Changes to a minibinder against a DUF1854 domain-containing protein

The target was a DUF1854 domain-containing protein from Armatimonadota.

Target sequence: MPASQNGVEGSSERPTASYELRILDPKRIKLFRTGGVTRLTLQDECTYLRIIAARAFPLSDPDHYIGFLDGAGKDIGILVDPSHLDPESRQILDEELEKRYFVPVVERVISVKEEYGAVYWRVETDRGEKEFVVRNLRDNIQELSSTRLLITDVDGNRFEFPDINRLDAKSLGIIMRNL

Starting binder sequence: SRLERVIKEMFIFLKGHPKILRKFERALKSEETEEEGKKVLLEVKGKNTELFVAFQVFLKMLRKANQ

The predicted pose of the binder on its target:
């Protein structure tokens, strides 16, 4: 039972008081843009003027379980299968997810050096040559599998290392010391 | 089951978050799995959006399985 069916959920008249986890009906979802800002209408309920769309399982099951949050970071609900969205809403969702999960894939480390708590990387990626700096590398490595890593730089940019066994010895040594 | 698949996805995701993984494992062993899982959900809220969404999915599938 939706948290506010004893009133209109998320309407301008009803506060979002309950921390209710809900699965959204894709037929009720309409994504659209106004002035470059992505908005979400739940049919017969409300419109969220700013939203975040995020994957529950970005690498292992990226096309299922999309979470929507509002501009304050409160959950709106979960969309299990985006393929059931109307085509315009699906295209907008795909664009939002592509922007959020734009992650260059490192093909080769050109150089790496450690200096006083920071690791300076220059890499060749599927999106061109990139340079990035990671402070406190241990806190900024996410293991996606035993050989696959996601590293986050000081600016919040993320870089995928798809197979650490293909790294040169220096790069692997730095990574292994920080796992 | 769908819950079983979600739990497998949780373990894959949580490999990169060992403190959260241990808390998830404890929640699964608890007689109060949903309450313990909600504590972890609230801990990750505002800190990691994808973990927050993943725990929401887990808790929803858990509720469905217990009905």
């Amino acid at each position: 039972m939706p948290a506010s069916q004893n009133g209109v959920e998320g309407s301008s008249e009803r506060p979002t008081a309950s921390y209710e986890l809900r699965i959204l009906d894709p037929k009720r979802i309409k994504l659209f843009r106004t002035g470059g800002v992505t908005r979400l209408t739940l049919q017969d309920e409300c419109t969220y003027l700013r939203i975040i769309a995020a994957r529950a399982f970005p690498l292992s099951d990226p096309d299922h379980y999309i979470g929507f949050l509002d501009g304050a970071g409160k959950d709106i609900g979960i969309l299990v299968d985006p393929s059931h969205l109307d085509p315009e809403s699906r295209q907008i969702l795909d664009e939002e997810l592509e922007k959020r999960y734009f992650v260059p894939v490192v093909e080769r480390v050109i150089s790496v050096k450690e200096e006083y708590g920071a690791v300076y990387w220059r890499v060749e990626t599927d999106r061109g040559e990139k340079e990035f700096v990671v402070r406190n590398l241990r806190d900024n490595i996410q293991e996606l599998s035993s050989t696959r890593l996601l590293i986050t730089d000081v600016d919040g940019n993320r870089f995928e290392f798809p197979d650490i066994n293909r790294l040169d010895a220096k790069s692997l040594g730095i990574i292994m010391r920080n796992l | 089951s769908r819950l079983e698949r979600v739990i497998k996805e949780m373990f894959i995701f949580l490999k990169g978050h060992p403190k959260i993984l241990r808390k998830f494992e404890r929640a699964l062993k608890s007689e109060e799995t949903e309450e313990e899982g909600k504590k972890v959900l609230l801990e990750v809220k505002g800190k990691n959006t994808e973990l927050f969404v993943a725990f929401q999915v887990f808790l929803k599938m858990l509720r469905k399985a217990n009905q």

All structures and binding outcomes described here were computed, not measured.

The first trial made the change Glu9Thr in helix 1 of the binder, and predicted affinity fell sharply. Glu9 had rested against target Phe57 and hydrogen-bonded to target Ser60. Threonine still touched both, but the hydrogen bond now involved the backbone. Although the change removed a negative charge from beside target Asp61, the longer glutamate may have fitted this loop better. The contacts did not explain the size of the loss, and the starting design remained the baseline.

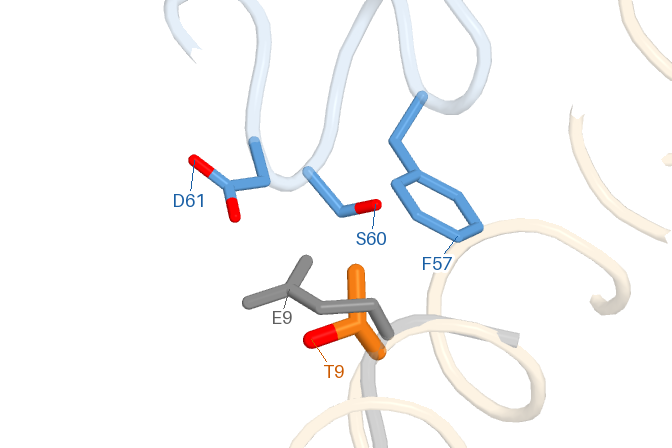
Glu9Thr is shown near target Phe57, Ser60 and Asp61, with the old side chain gray, the new one orange and the target's residues blue. Only one of the repeated predictions is pictured each time, with dashes for its possible hydrogen bonds; the text counts only contacts that most of the models share.

Glu50Leu, in the binder's helix 4, came out far behind the baseline in the prediction. Glu50 had lain against target Pro58 and Tyr101, with a hydrogen bond to that tyrosine and a salt bridge to target Arg100. Leucine can form neither polar link, which probably accounted for the loss, although the variant could not be placed reliably on the target.

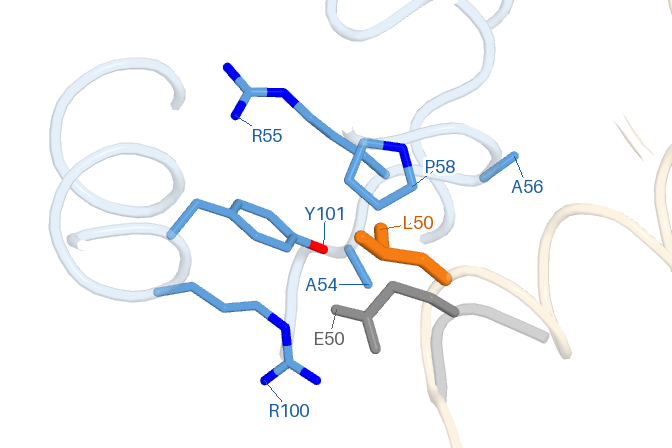
Glu50Leu is shown with target Ala54, Arg55, Ala56, Pro58, Arg100 and Tyr101.

With Lys38Ile in helix 3, predicted affinity rose. The lysine had only grazed target Tyr19, whereas isoleucine settled against target Thr16. Elsewhere, binder Arg63 gained a hydrogen bond to the backbone of target Tyr19, and binder Phe13 met target Phe57. A compact nonpolar side chain may have suited this stretch of the target better than a flexible, charged one. The variant became the new baseline.

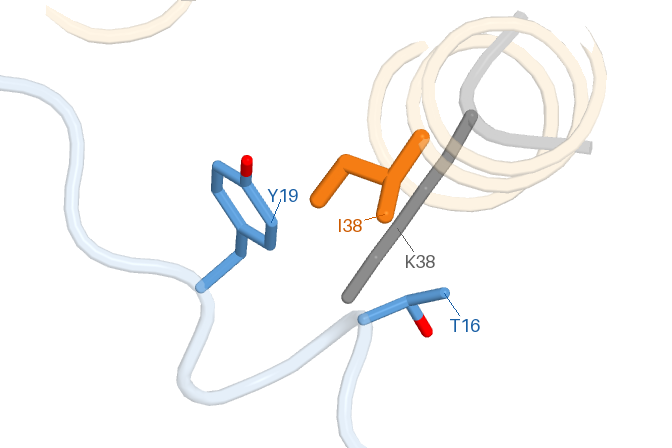
Lys38Ile appears beside target Thr16 and Tyr19.

Phe52Thr, in helix 4, underperformed that baseline in silico. The phenylalanine ring had reached target Leu69 and Asp75, but threonine held no lasting contact, and binder Gln56 also lost touch with target Ile78. The small polar side chain was presumably too short to cover the leucine as the ring had, and Phe52 was kept.

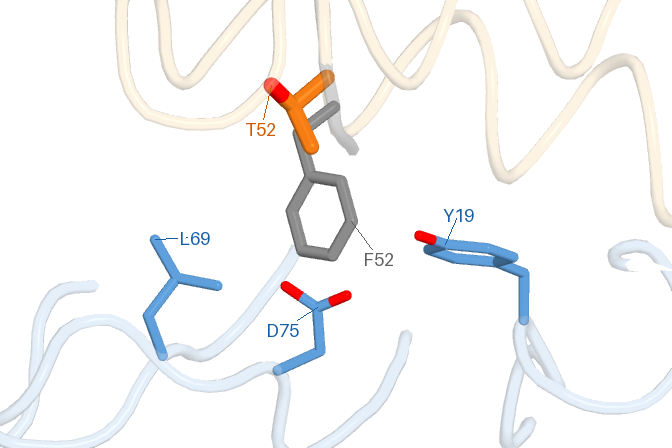
Phe52Thr is drawn with target Tyr19, Leu69 and Asp75.

The next trial, Glu50Phe, lowered predicted affinity by a large margin. No dependable binding arrangement emerged, so the ring's contacts were unknown. Aromatic rings often sit well against proline and tyrosine, but any such benefit near target Pro58 and Tyr101 apparently could not replace the glutamate's salt bridge and hydrogen bond.

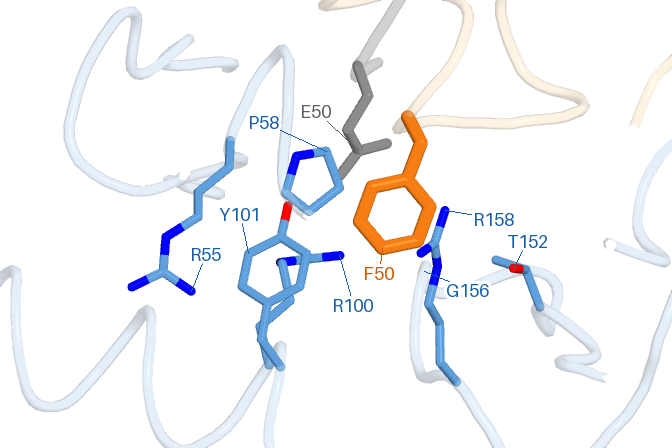
Glu50Phe is shown among target residues including Arg55, Pro58, Arg100 and Tyr101.

Ala54Leu, in helix 4, fell far behind in the prediction. Alanine had fitted against both Ala56 and Phe57 of the target, while leucine touched only Phe57. Binder Met10 and Phe13 also lost their contacts with that ring. This suggested a tight space with room for a methyl group, where extra bulk disturbed the way helix 1 met the target.

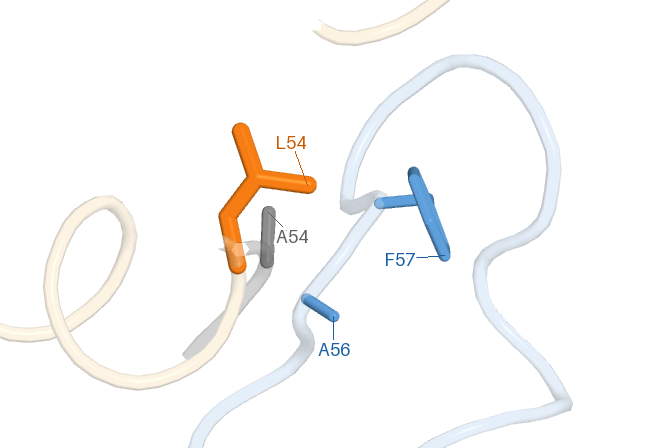
Ala54Leu appears next to target Ala56 and Phe57.

Predicted affinity fell with Val6Asn in helix 1. Valine had leaned on target Tyr65, whereas asparagine touched target Phe57 and hydrogen-bonded to target Ser60 and Asp61. Binder Arg2 gained a salt bridge to that aspartate, but binder Phe13 and Lys60 parted from target Phe57 and Leu21, respectively. Polar groups must shed water to pair at an interface, so the new bonds may not have repaid the lost nonpolar contacts.

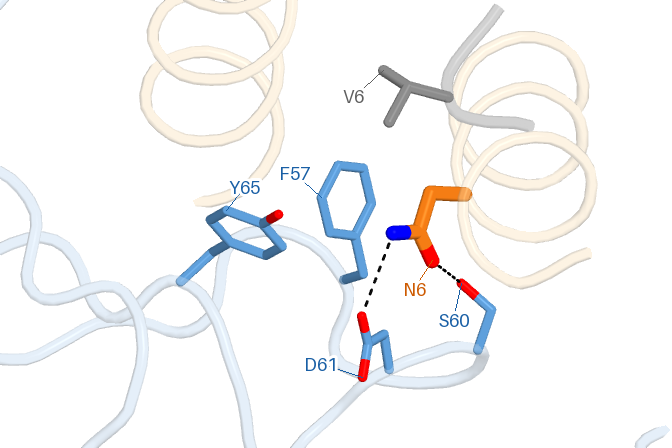
Val6Asn is drawn with target Phe57, Ser60, Asp61 and Tyr65.

Glu50Arg underperformed heavily in silico, and the variant's position on the target was uncertain. The change put a positive charge where a negative one had paired with target Arg100. Loss of that attraction, perhaps compounded by repulsion between the arginines, was the likely cause.

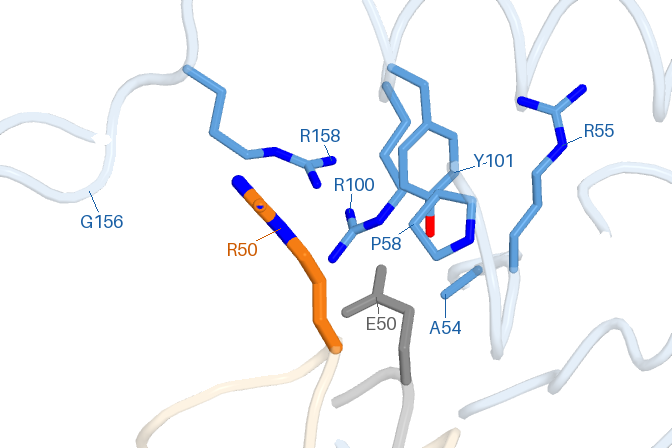
Glu50Arg is shown with nearby target residues, including Arg55, Arg100, Tyr101 and Arg158.

Leu42Ala, in helix 3, came out behind in the prediction. In the baseline, the leucine only brushed target Thr16 and Tyr19, and alanine made no consistent contact. Two contacts from helix 4 also disappeared, those of binder Phe52 with target Asp75 and binder Gln56 with target Ile78. Leu42 may therefore have helped support the binding face despite touching little of the target itself.

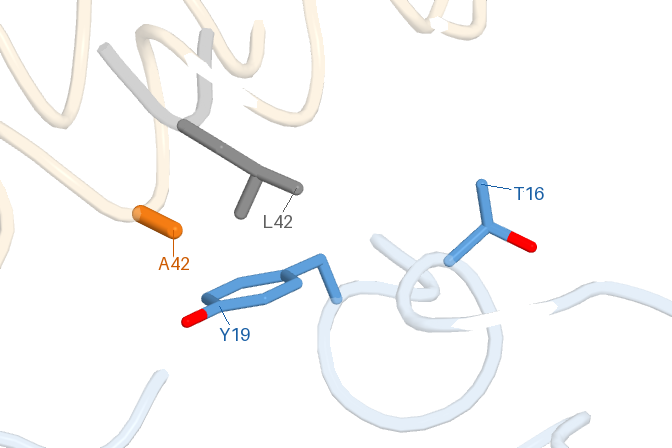
Leu42Ala appears beside target Thr16 and Tyr19.

Glu50Asp brought a steep fall in predicted affinity. Aspartate kept the salt bridge to target Arg100 and the hydrogen bond to target Tyr101, and added a salt bridge to target Arg158. Being one methylene group shorter, however, it no longer nestled against target Pro58 and Tyr101. Charge alone seemed insufficient at this site, which apparently also needed the reach and close fit of glutamate.

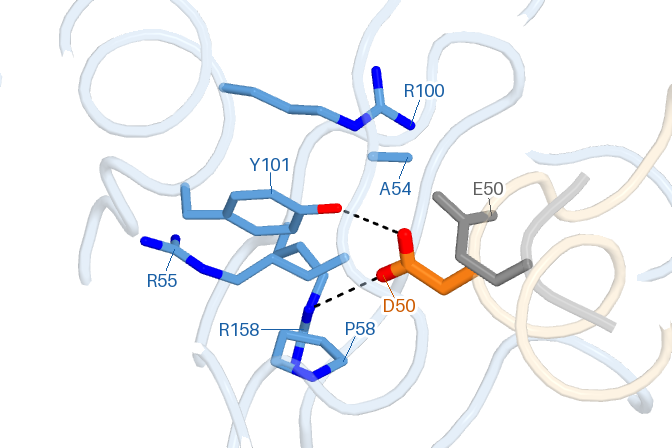
Glu50Asp is drawn with target Ala54, Arg55, Pro58, Arg100, Tyr101 and Arg158.

Phe13Glu, in helix 1, outperformed the baseline in silico. Phenylalanine had lain across target Ala56, Phe57 and Pro58. Glutamate ran along target Phe57, Pro58 and Leu59, hydrogen-bonding to the backbone of target Leu59 and Ser60 and to the serine side chain. A carboxylate suits the exposed backbone amides of a loop, but the gain may have come simply from removing a bulky ring. The change was carried forward, making Phe13Glu + Lys38Ile the baseline.

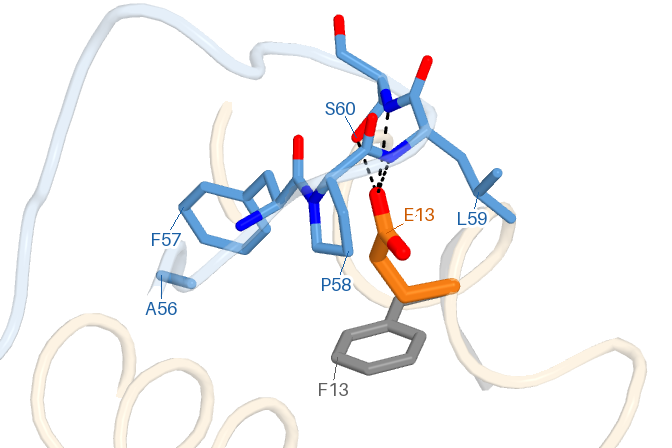
Phe13Glu is shown along the target loop from Ala56 to Ser60.

Lys60Met, in helix 4, left predicted affinity about the same. Methionine preserved the lysine's contact with target Ile23 and also reached target Tyr65. Meanwhile, binder Gln56 traded its hydrogen bond to target Asp75 for simple contact. These small shifts may have offset each other, and the baseline retained Lys60.

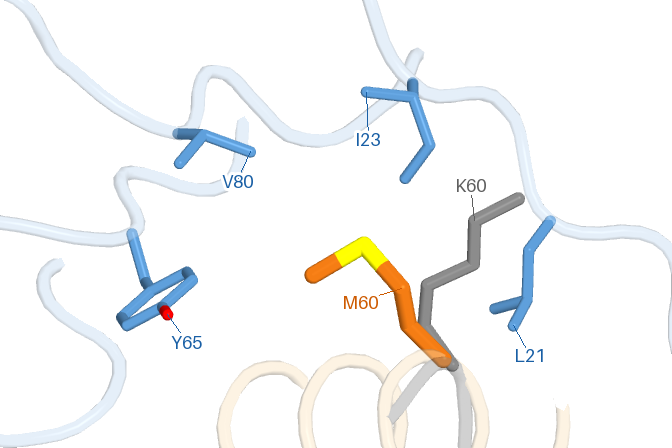
Lys60Met appears with target Leu21, Ile23, Tyr65 and Val80.

Glu13Val came out level with the baseline in the prediction. Valine touched only target Phe57 and made none of the glutamate's hydrogen bonds, while binder Glu9 switched from a backbone hydrogen bond with target Ser60 to a side-chain one. The bonds of Glu13 thus looked dispensable, supporting the idea that the earlier gain came from losing the phenylalanine ring. Glu13 stayed in place.

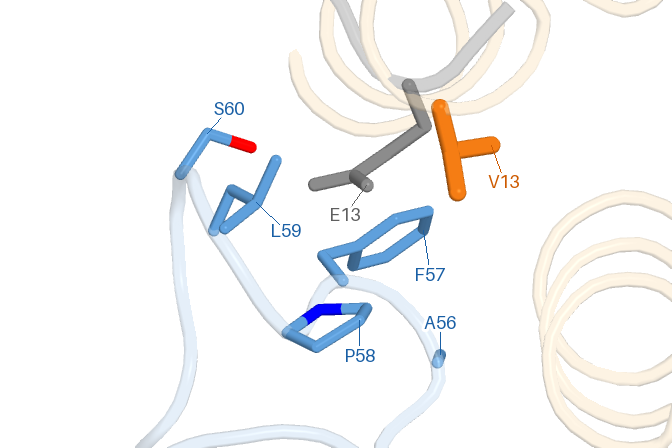
Glu13Val is drawn beside target Ala56, Phe57, Pro58, Leu59 and Ser60.

With Glu50Lys, predicted affinity dropped far below the baseline. Lysine still lay against target Pro58, but the interactions with target Arg100 and Tyr101 were gone. Nearby, binder Thr49 lost contact with target Leu69, as did binder Ala54 with target Ala56. A long side chain without the acidic tip seemed unable to hold this part of helix 4 in place.

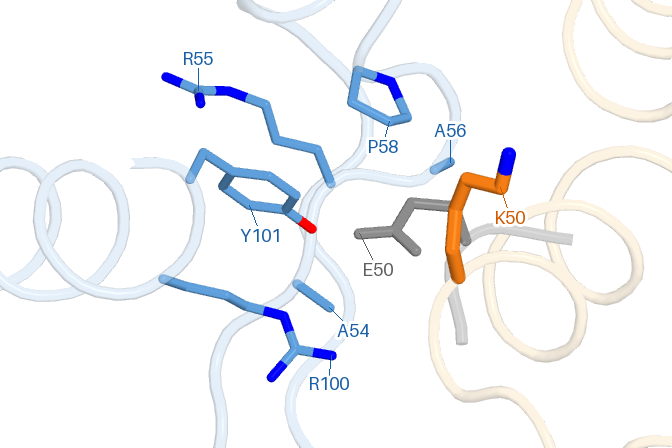
Glu50Lys is shown among target Ala54, Arg55, Ala56, Pro58, Arg100 and Tyr101.

Glu35Tyr, in helix 3, made no appreciable difference in silico. The glutamate had formed a salt bridge with target Arg14, and tyrosine found no stable partner. Salt bridges exposed to water often contribute little, which may have been the case here. The change was not adopted.

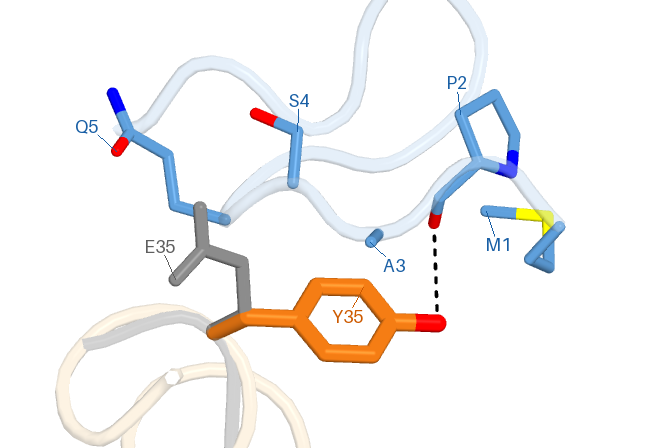
Glu35Tyr appears with target Met1, Pro2, Ala3, Ser4 and Gln5.

Predicted affinity held roughly steady with Glu13Thr. Threonine only skimmed target Ala56, Phe57 and Gln142, giving up the glutamate's hydrogen bonds, and binder Glu9 again formed a side-chain hydrogen bond with target Ser60. Since glutamate, valine and threonine fared alike, position 13 seemed to depend more on avoiding a large ring than on any particular bond. The baseline was unchanged.

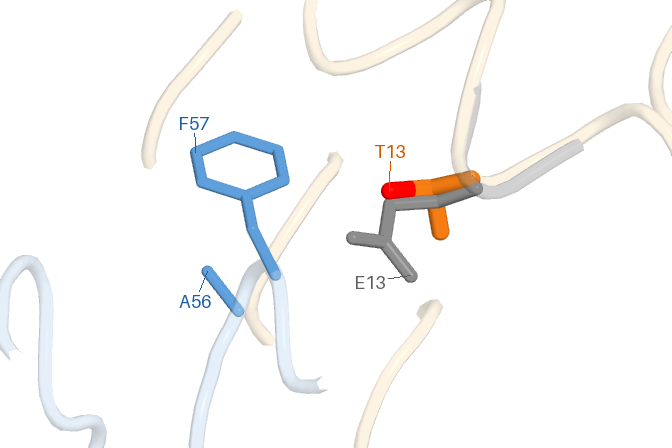
Glu13Thr is drawn next to target Ala56 and Phe57.

Glu34Asp, in helix 3, came out neither ahead nor behind in the prediction. Glutamate had made no persistent contact, and aspartate came only lightly against target Thr16. Binder Glu9 and Gln56 lost hydrogen bonds to target Ser60 and Asp75, respectively, without evident cost. The position probably lay too far toward the edge of the interface for this small change to matter, and Glu34 was kept.

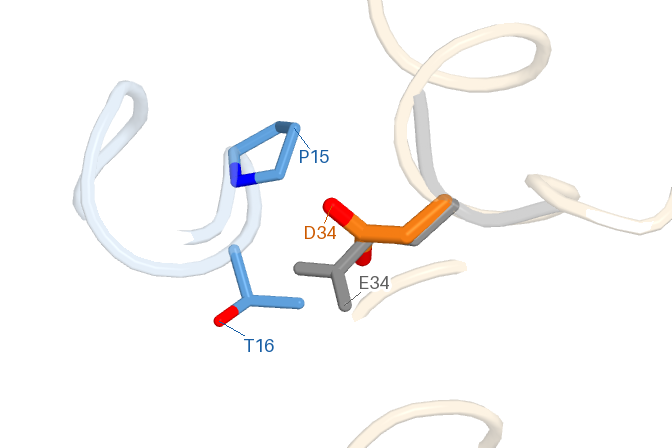
Glu34Asp is shown near target Pro15 and Thr16.

Glu50Tyr underperformed the baseline by a wide margin in silico, and the modelled complex was too uncertain to interpret. Tyrosine can form hydrogen bonds, but it is bulky and uncharged, so it probably could not reproduce the glutamate's fit with target Arg100 and Tyr101.

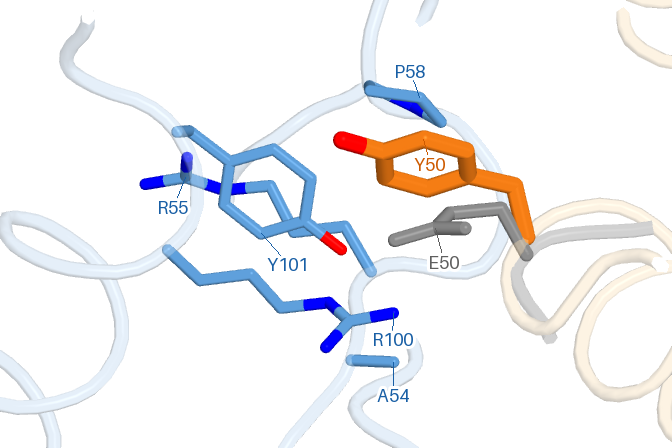
Glu50Tyr appears with target Ala54, Arg55, Pro58, Arg100 and Tyr101.

The best design overall was Phe13Glu + Lys38Ile. It came out far ahead of the starting binder in the prediction, and its interface was modelled with confidence.

Final binder sequence: SRLERVIKEMFIELKGHPKILRKFERALKSEETEEEGIKVLLEVKGKNTELFVAFQVFLKMLRKANQ

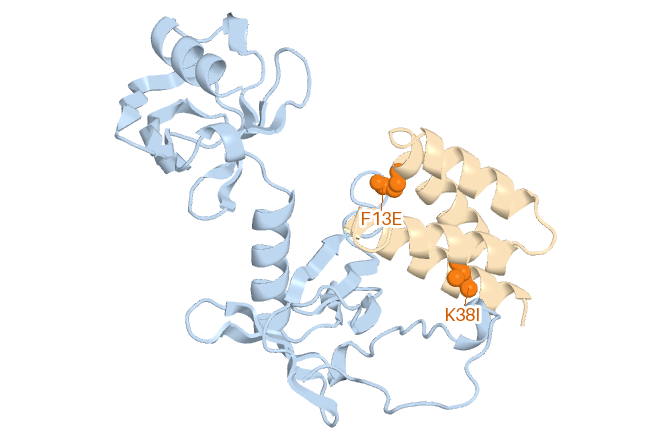
The whole final complex is shown with the target pale blue, the binder pale orange and the side chains from Phe13Glu + Lys38Ile as orange spheres.

Against this target, the predictions favored an interface built around binder helix 4. The clearest requirement was glutamate at position 50, which paired with target Arg100, hydrogen-bonded to target Tyr101 and fitted against target Pro58. Every replacement tried, whether aliphatic, aromatic, basic or a shorter acid, fell far behind. The same helix did better with a small alanine at position 54, against target Ala56 and Phe57, and a large phenylalanine at position 52, over target Leu69. Binder Val53, Gln56 and Val57 extended this face, but were never varied.

On helix 1, the predictions preferred glutamate to threonine at position 9 and nonpolar valine to asparagine at position 6. Position 13 accepted glutamate, valine or threonine, with phenylalanine less favorable. On helix 3, they favored branched nonpolar side chains, isoleucine at 38 and leucine at 42, near target Thr16 and Tyr19. Binder positions 34, 35 and 60 each tolerated the one alternative tried. For predicted affinity, the things to avoid were replacing Glu50, crowding the target loop around Phe57, trimming the nonpolar side chains at binder positions 42 and 52, and trading the nonpolar contact at position 6 for hydrogen bonds.